The target is the gliding motility lipoprotein GldH from Persicobacter.

Target sequence: MKRLKFCLLACMALAFFACDSGQVYEAMHKFEGQKWEDEDAPKFDFSIPDPGQEYNVACLIRNTLQYPKHNIYLTYTLEDSTGQVLDSQLLKKDLFDPVTGRPLGTGIGDIFDHEFMLKEHFKFPQRGGYRLKLQQFVRNEETSLPEIVAVGIRVSKSN

Starting 80-residue minibinder: QKEFFSDEEYEEAFKKLQKYGTFTPEQYKLIRQKITDAMNETMESNPDTYLDFNDEEDRQILFNYMLKIMLQIAKELQAQ

This is the structural model for those sequences.
């Protein structure tokens, strides 16, 4: 019994150390029915504690194997606490290999996760709150993007 | 500085803008310049976009993106 209790305490101690790996923020927004509507622009609010530090900002996308295209079009908009736009871009990203049709994300079964870097080695202008908004673009007159389970962001320290 | 859309494409876009108000010739010129700047910035400075203006699907997406920017600029001008 002593050996088992010691192993459990050691495992818990290791987990606590792993939690301090430089990640500042991560969140996912799940879409009802796995459909991303054009009017649904998820907002992600986070805080930057040290403006002297460089950060990486990534976009996270979770899709199903049934996603009908090989790519996705979206915008991101990064704002400060006053609503001033710091950066905004239109992106085209591949979720499947356009030649082979293979899923490019990581996953098991029918769900695939993608991480797309938006900013690398980025310095925020000040300590405080920021907002990142994600908005999809559908082709032509479509209003929803099917088979998108969730989107999100990850903010981490650069090293 | 590169122009990505034709005069006819701009004329079609400006027709859609008319439902949101009236704009002077100087305001239309300003809007067009801001769009040209935004398109050049989008195409030049982000290697991760993979956007190709010669690809039919990408061009349609970029046109829709232009319309969204144009509408936002127009709303800002009307709010002044």
């Amino acid at each position: 019994m002593k050996r088992l209790k010691f192993c459990l305490l050691a495992c818990m101690a290791l987990a606590f150390f792993a939690c301090d790996s430089g990640q500042v923020y991560e969140a996912m927004h799940k879409f009802e029915g796995q459909k991303w509507e054009d009017e649904d622009a998820p907002k992600f609010d986070f805080s930057i504690p040290d403006p002297g530090q460089e950060y990486n900002v990534a976009c996270l996308i979770r899709n199903t194997l049934q996603y009908p295209k090989h790519n996705i079009y979206l915008t991101y908009t990064l704002e400060d606490s006053t609503g001033q736009v710091l950066d905004s871009q239109l992106l085209k990203k591949d979720l499947f290999d356009p030649v082979t049709g293979r899923p490019l994300g990581t996953g098991i079964g029918d769900i695939f996760d993608h991480e797309f870097m938006l900013k690398e080695h980025f310095k925020f202008p000040q300590r405080g709150g920021y907002r990142l908004k994600l908005q999809q673009f559908v082709r032509n007159e479509e209003t929803s993007l099917p088979e998108i389970v969730a989107v999100g962001i990850r903010v981490s320290k650069s090293n | 500085q590169k122009e990505f859309f034709s005069d006819e494409e701009y004329e079609e876009a400006f027709k859609k803008l008319q439902k949101y108000g009236t704009f002077t010739p100087e305001q239309y010129k300003l809007i067009r310049q801001k769009i040209t700047d935004a398109m050049n910035e989008t195409m030049e400075s982000n290697p991760d976009t993979y956007l190709d203006f010669n690809d039919e699907e990408d061009r349609q997406i970029l046109f829709n993106y232009m319309l969204k920017i144009m509408l936002q600029i127009a709303k800002e001008l009307q709010a002044q």

Every structure and every effect on binding described here comes from computational prediction, and none has been measured.

## Design 1: N64K

The first change is N64K in helix 3 of the binder, where the asparagine only grazes target F137. Applied to the starting binder, it is predicted to be beneficial for binding.

The lysine hydrogen-bonds to the backbone of target loop residues V138, N140 and E142, probably because it is long enough to bring its amine to carbonyls that asparagine cannot reach. Binder S45, T49 and I61 also gain contact with target Q89, K92 and F137, respectively. This design becomes the reference, the best so far, on which further changes are made.

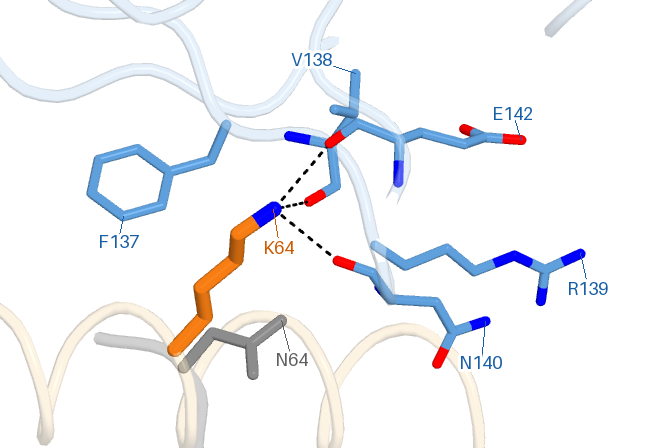
N64K beside target F137, V138, N140 and E142, with the old side chain in gray, the new one in orange and target residues in blue. Only one of the repeated predictions is pictured each time, with dashes for its possible hydrogen bonds; the discussion ignores those that don't recur across predictions.

## Design 2: I61L and Y65I

Binder I61 nestles among target Y73, L90, F137, V138 and R139, while Y65, a helical turn away, rests against target T75, L90 and F137. Making I61L and Y65I within this binding region strongly disfavors predicted binding.

The model can no longer place the binder reliably. Both replacements are hydrophobic, which suggests that this patch needs a particular shape as well, though either change could be responsible. Neither is kept.

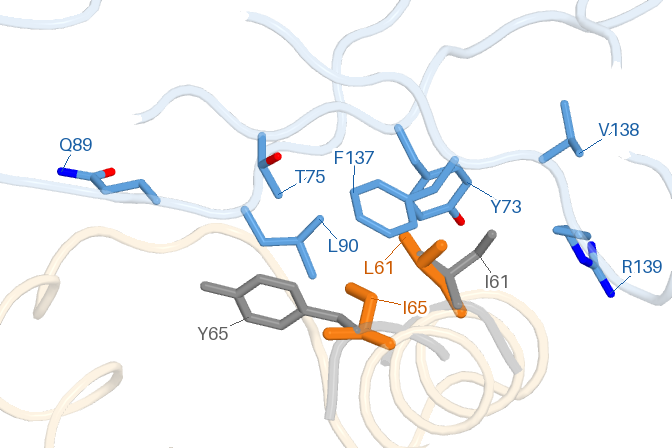
I61L and Y65I with target Y73, T75, L90 and F137.

## Design 3: I61D and K68V

I61D puts a carboxylate at the binder position facing target Y73, L90 and F137. K68V replaces a lysine that hydrogen-bonds to target Q135 and leans on F137. From what the model says, the pair likely diminishes binding severely, so the reference stands.

No dependable complex emerges. Burying a charge among nonpolar side chains is usually costly, making aspartate a plausible culprit, but the loss of the lysine may matter too.

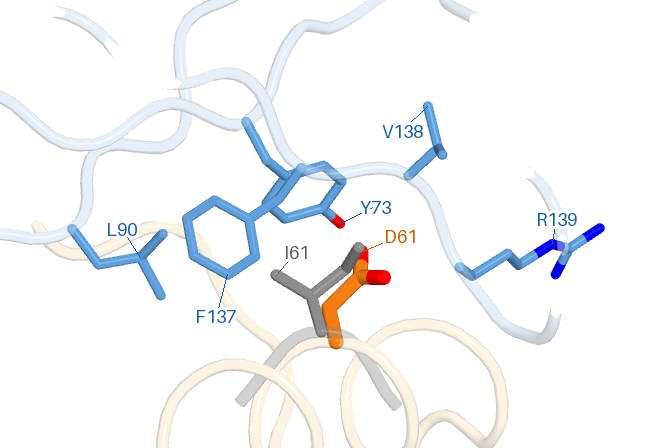
I61D laid onto the reference pose, among target Y73, L90, F137, V138 and R139.

## Design 4: D58Q and L62Y

Binder D58 forms a salt bridge with target K92 and a hydrogen bond with target Y73, whereas binder L62 just brushes target L90. Applied to the reference, D58Q with L62Y is predicted to be highly detrimental to binding, and both are dropped.

The binding mode becomes too uncertain to read contacts from. Neutral glutamine cannot keep the salt bridge, and tyrosine may be too bulky for the leucine's place, but these effects cannot be separated here.

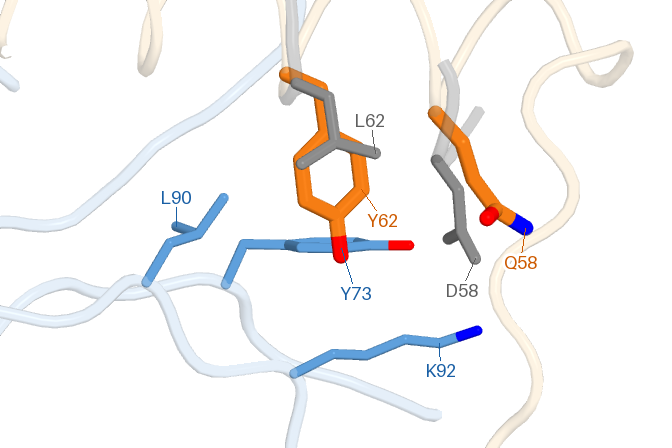
D58Q and L62Y near target Y73, L90 and K92.

## Design 5: Q60W and K64L

Q60W and K64L replace polar binder residues facing the same target loop: Q60 hydrogen-bonds to N140, and K64 to the backbone of V138, N140 and E142. Together the changes disfavor binding in the model, and the reference is unchanged.

The tryptophan lies against target R139, and the leucine against F137 and R139. Binder S45, E57 and I61 lose their packing with target Q89, R139 and V138, respectively. Nonpolar contact seems a poor substitute for hydrogen bonds to this loop.

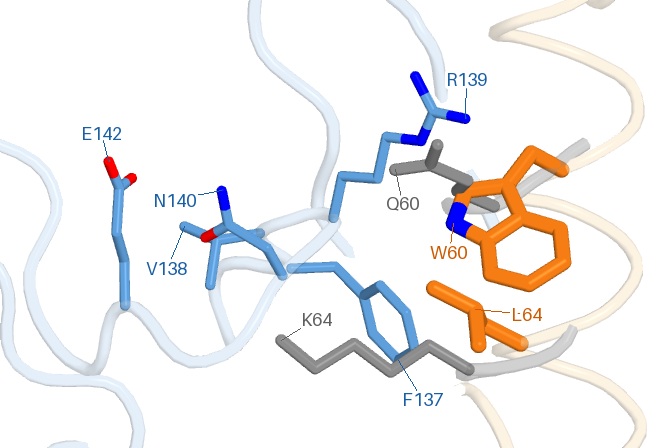
Q60W and K64L along target F137, V138, R139, N140 and E142.

## Design 6: Y50A

Y50A removes an aromatic ring from the binder loop between helices 2 and 3, where the tyrosine has only glancing contact with target K92. According to the model, it likely has no real effect on binding.

Alanine keeps that marginal contact, although neighboring binder T49 stops packing against target K92. The ring apparently contributes little to the interface. With no clear gain, the reference retains Y50.

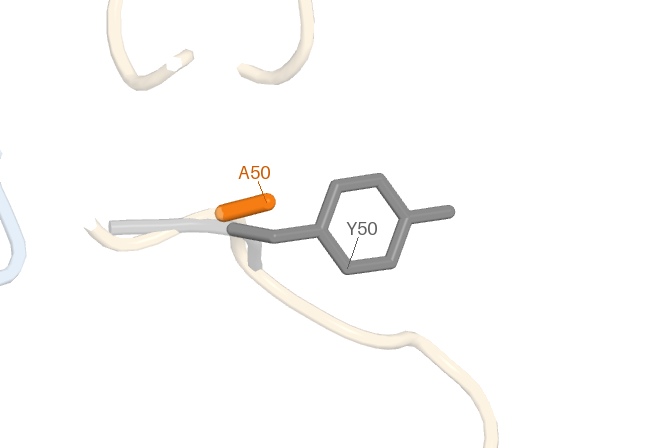
Y50A, with no target residue near enough to be drawn.

## Design 7: E41A and D58G

Two binder acids are replaced: E41 in helix 2, which skims target Q89, and D58, the partner of target Y73 and K92. The combination of E41A and D58G is predicted to be detrimental to binding and is set aside.

A41 has no persistent contact, and G58 hardly reaches target Y73. The salt bridge and hydrogen bond are gone, and binder T49 and L51 lose their packing against target K92. Losing the aspartate looks like the larger cost, especially as glycine tends to destabilize helices, but D58G is not tested alone.

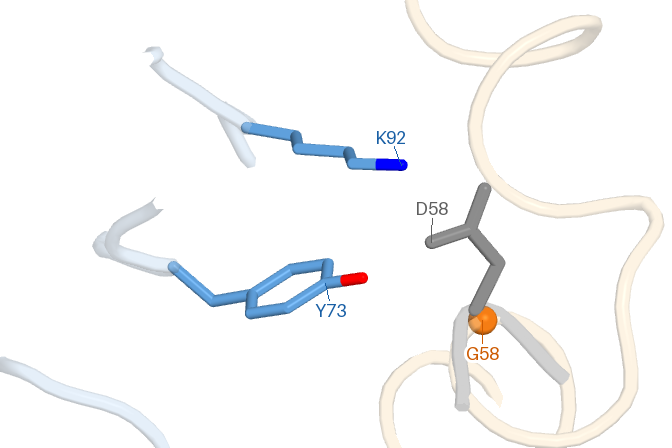
D58G next to target Y73 and K92.

## Design 8: K64M

K64M replaces the binder lysine that bonds to the backbone of target V138, N140 and E142 with an uncharged side chain of similar reach. This single change in the binding region disfavors predicted binding.

Methionine touches target F137 but makes none of those hydrogen bonds, and binder I61 loses contact with target V138. Because nothing else is changed, this is good evidence that the lysine's advantage lies in its charged amine and that length alone is insufficient. K64 stays.

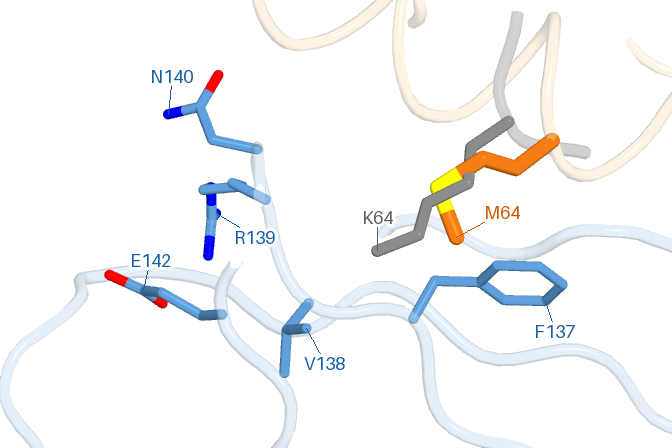
K64M beside target F137, V138, N140 and E142.

## Design 9: Q60M and I61K

Q60M removes the binder amide that hydrogen-bonds to target N140, and I61K replaces the isoleucine lodged against target Y73, L90 and F137. Going by the model, the pair likely weakens binding greatly, and it is not carried forward.

The binder finds no convincing placement. A lysine at position 61 would bring charge into a largely nonpolar patch, close to the positive target R139. That explanation agrees with design 3, although both designs include a second change.

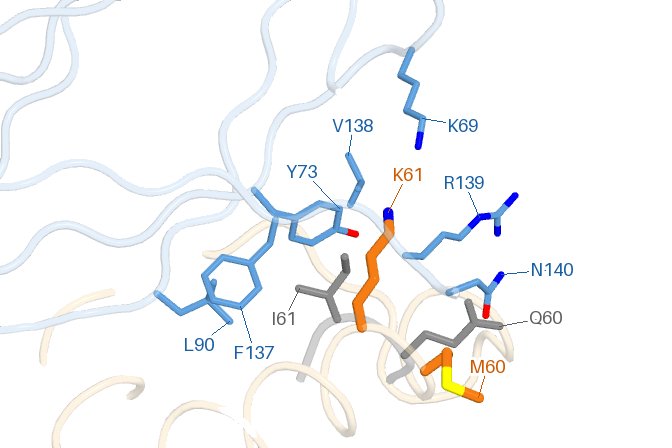
Q60M and I61K laid onto the reference pose, near target Y73, L90, F137, R139 and N140.

## Design 10: Q60W and K64Y

Q60W returns, now with K64Y, so aromatic rings replace both binder side chains that hydrogen-bond to the target loop around N140. Applied to the reference, these changes are predicted to be very damaging to binding, and they are discarded.

There is no trustworthy pose to inspect. Design 5 differs only in having leucine at position 64 and suffers less, so alongside W60, a large rigid ring seems harder to accommodate against this loop.

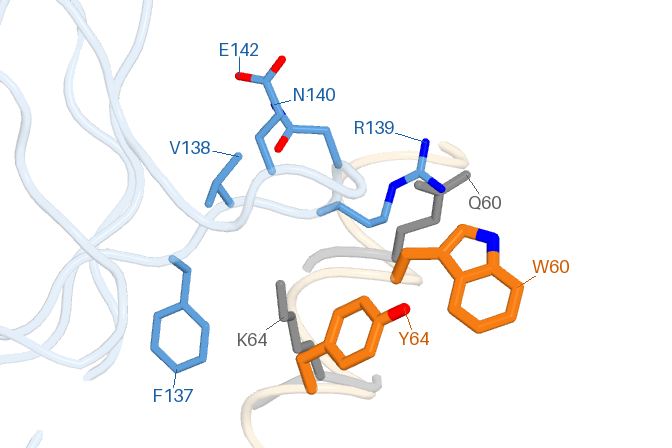
Q60W and K64Y with target F137, V138, R139, N140 and E142.

## Design 11: E57D and D58K

E57D shortens a binder side chain that lies along target Y73 and R139, while D58K reverses the charge paired with target K92. In the prediction, these changes heavily disfavor binding, and the reference keeps both original acids.

The model does not settle on a docking arrangement. Repulsion between the new lysine and target K92 is a likely contributor, and the shorter reach at position 57 may add to it.

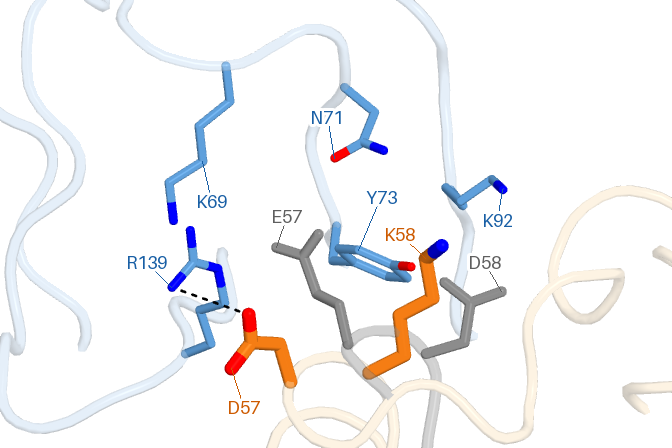
E57D and D58K among target K69, N71, Y73, K92 and R139.

## Design 12: E41R

E41R is another charge reversal, this time at the binder's helix 2 position that only skims target Q89. From what the model says, it likely leaves binding about the same, so it is not adopted.

Arginine finds no lasting partner, and binder S45 and T49 lose packing with target Q89 and K92 at little apparent cost. Position 41 looks peripheral, which supports the suspicion that D58G is the more harmful change in design 7.

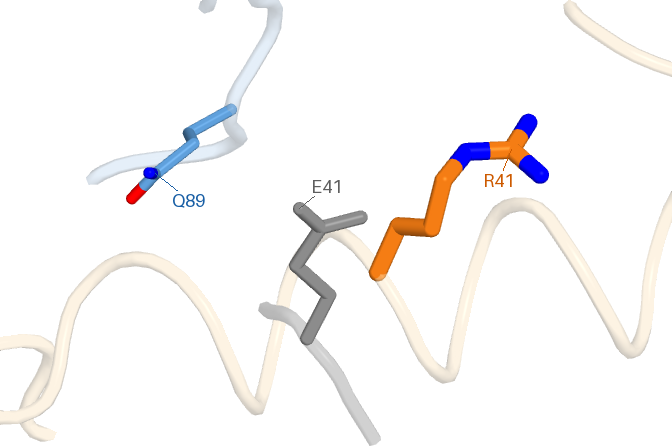
E41R near target Q89.

## Design 13: E57L and Y65I

Binder E57 contacts target Y73 and R139, and binder Y65 covers target T75, L90 and F137. Introducing E57L with Y65I is predicted to be severely detrimental to binding, and the reference holds.

The modelled complex is too uncertain to show why. Both designs containing Y65I fare very badly, hinting that isoleucine cannot replace the broad aromatic surface. However, E57L also removes a negative charge near target R139, so the blame remains unassigned.

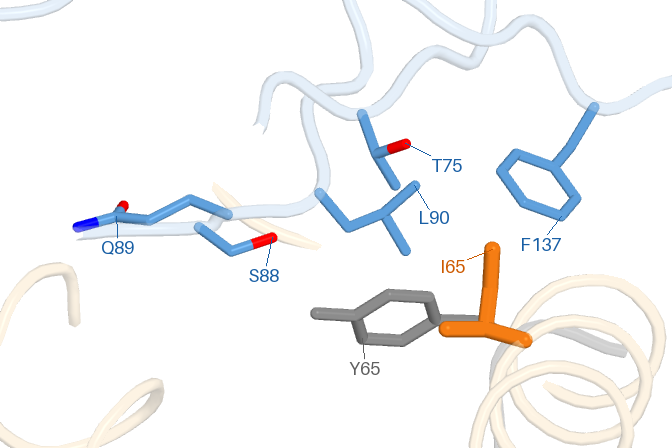
Y65I with target T75, S88, Q89, L90 and F137.

## Design 14: T49N and L67P

T49N alters a binder loop residue that touches target K92 and hydrogen-bonds to its backbone. L67P puts proline into helix 3 at a position with no regular target contact. The pair disfavors computed binding and is not kept.

The binder shifts on the target. N49 bonds to the backbone of target L90 and K92 and contacts L91, while binder D48 and Y50 add backbone hydrogen bonds. Meanwhile, binder I61 loses target L90, and binder Y65 loses target T75. Proline may distort the helix, and the extra loop contacts apparently fail to compensate for the poorer helix packing.

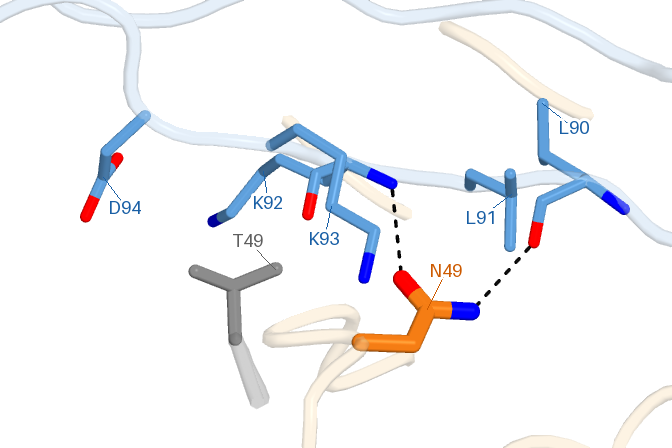
T49N alongside the target strand from L90 to D94.

## Design 15: Q60E and A74G

Q60E turns the binder amide that bonds to target N140 into a carboxylate of similar size. A74G lies farther along helix 3, without sustained target contact. The model indicates that the pair likely enhances binding.

E60 still hydrogen-bonds to target N140 and now packs and forms a salt bridge with R139. Binder E56 also pairs with that arginine, although binder K68 loses contact with target F137. Better charge complementarity is the plausible reason, since G74 remains off the interface, but the changes are not tested separately. Both enter the new reference.

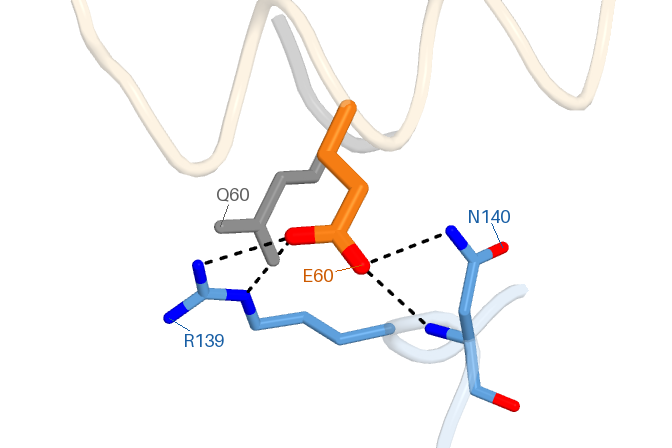
Q60E with target R139 and N140.

## Design 16: T42W

T42W greatly enlarges a side chain in binder helix 2 that sits against target L90. Applied to the updated reference, it is predicted to be detrimental to binding, so threonine stays.

Tryptophan still contacts target L90, and binder L51 gains contact there too. The contacts do not explain the decline, though the large ring may fit awkwardly.

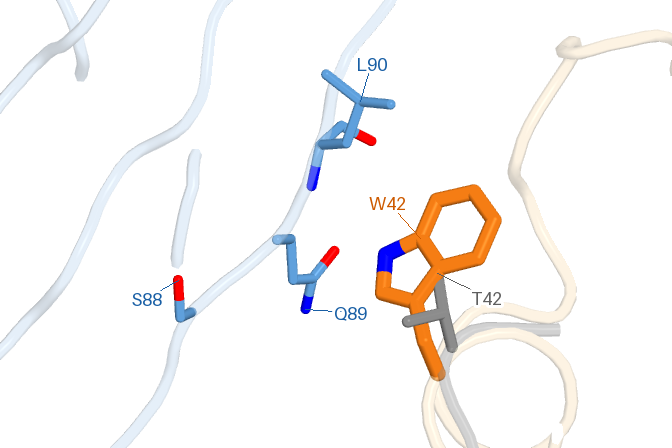
T42W near target S88, Q89 and L90, with the old binder laid onto the new pose.

## Design 17: S45A and L51I

In the current reference, binder S45 in helix 2 only brushes target Q89, and binder L51 in the loop rests on target K92. Making S45A and L51I within this binding region favors predicted binding, and both are kept.

A45 now sits against target Q89, and I51 maintains the contact with K92. Binder D58 loses packing with target Y73 and K92 but retains its hydrogen bond and salt bridge. Alanine may steady the helix, and β-branched isoleucine may restrain the loop, but neither change can be credited alone.

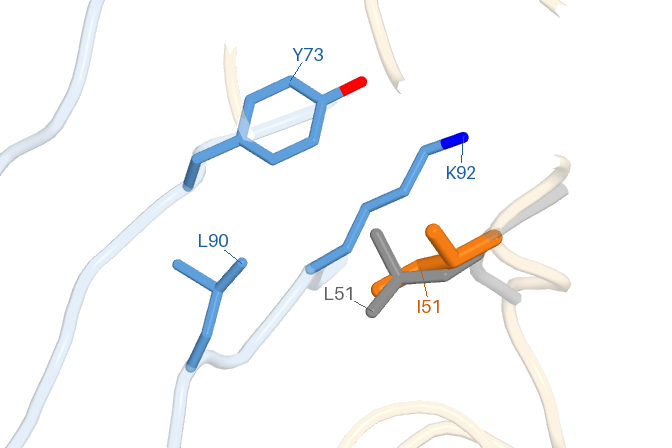
L51I with target Y73, L90 and K92.

## The resulting binder

Design 17 is the best overall. It carries S45A, L51I, Q60E, N64K and A74G, has a confidently modelled interface, and is predicted to bind far better than the starting design.

Final sequence: QKEFFSDEEYEEAFKKLQKYGTFTPEQYKLIRQKITDAMNETMEANPDTYIDFNDEEDREILFKYMLKIMLQIGKELQAQ

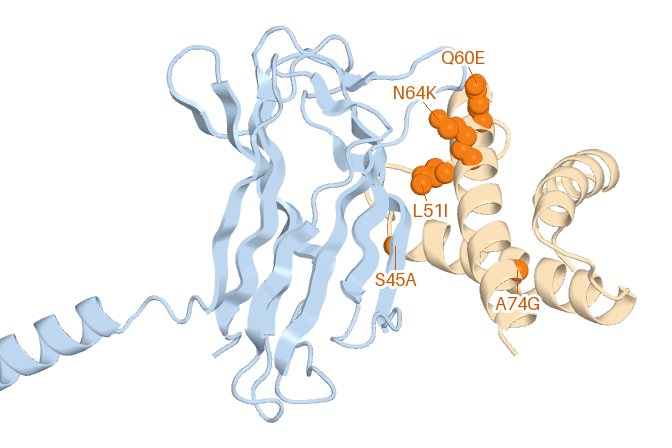
The whole final complex, with the target in pale blue, the binder in pale orange and side chains that differ from the start as orange spheres.

## What this target wants

The predictions favor a binder helix that covers the patch around target Y73, L90 and F137 with well-fitted hydrophobic side chains: isoleucine at binder position 61 and tyrosine at 65. Every design replacing either fares much worse, although each involves two changes.

Around that patch, they favor charged residues with specific partners. Binder D58 pairs with target K92 and bonds to Y73, while binder E56 and E60 pair with target R139, with binder E57 packed alongside. Position 64 does best with lysine, which in the final complex touches target F137 and bonds to the backbone of V138. Along the target strand from Q89 to K93, compact binder residues T42 and A45 supply packing together with I51, and binder N46 and T49 hydrogen-bond to the backbone. Binder positions 41 and 50 appear tolerant.

The same predictions argue against charge at binder position 61, losing the acid at 58, hydrophobic replacements at 60 and 64, tryptophan at 42 and, more tentatively, proline within helix 3.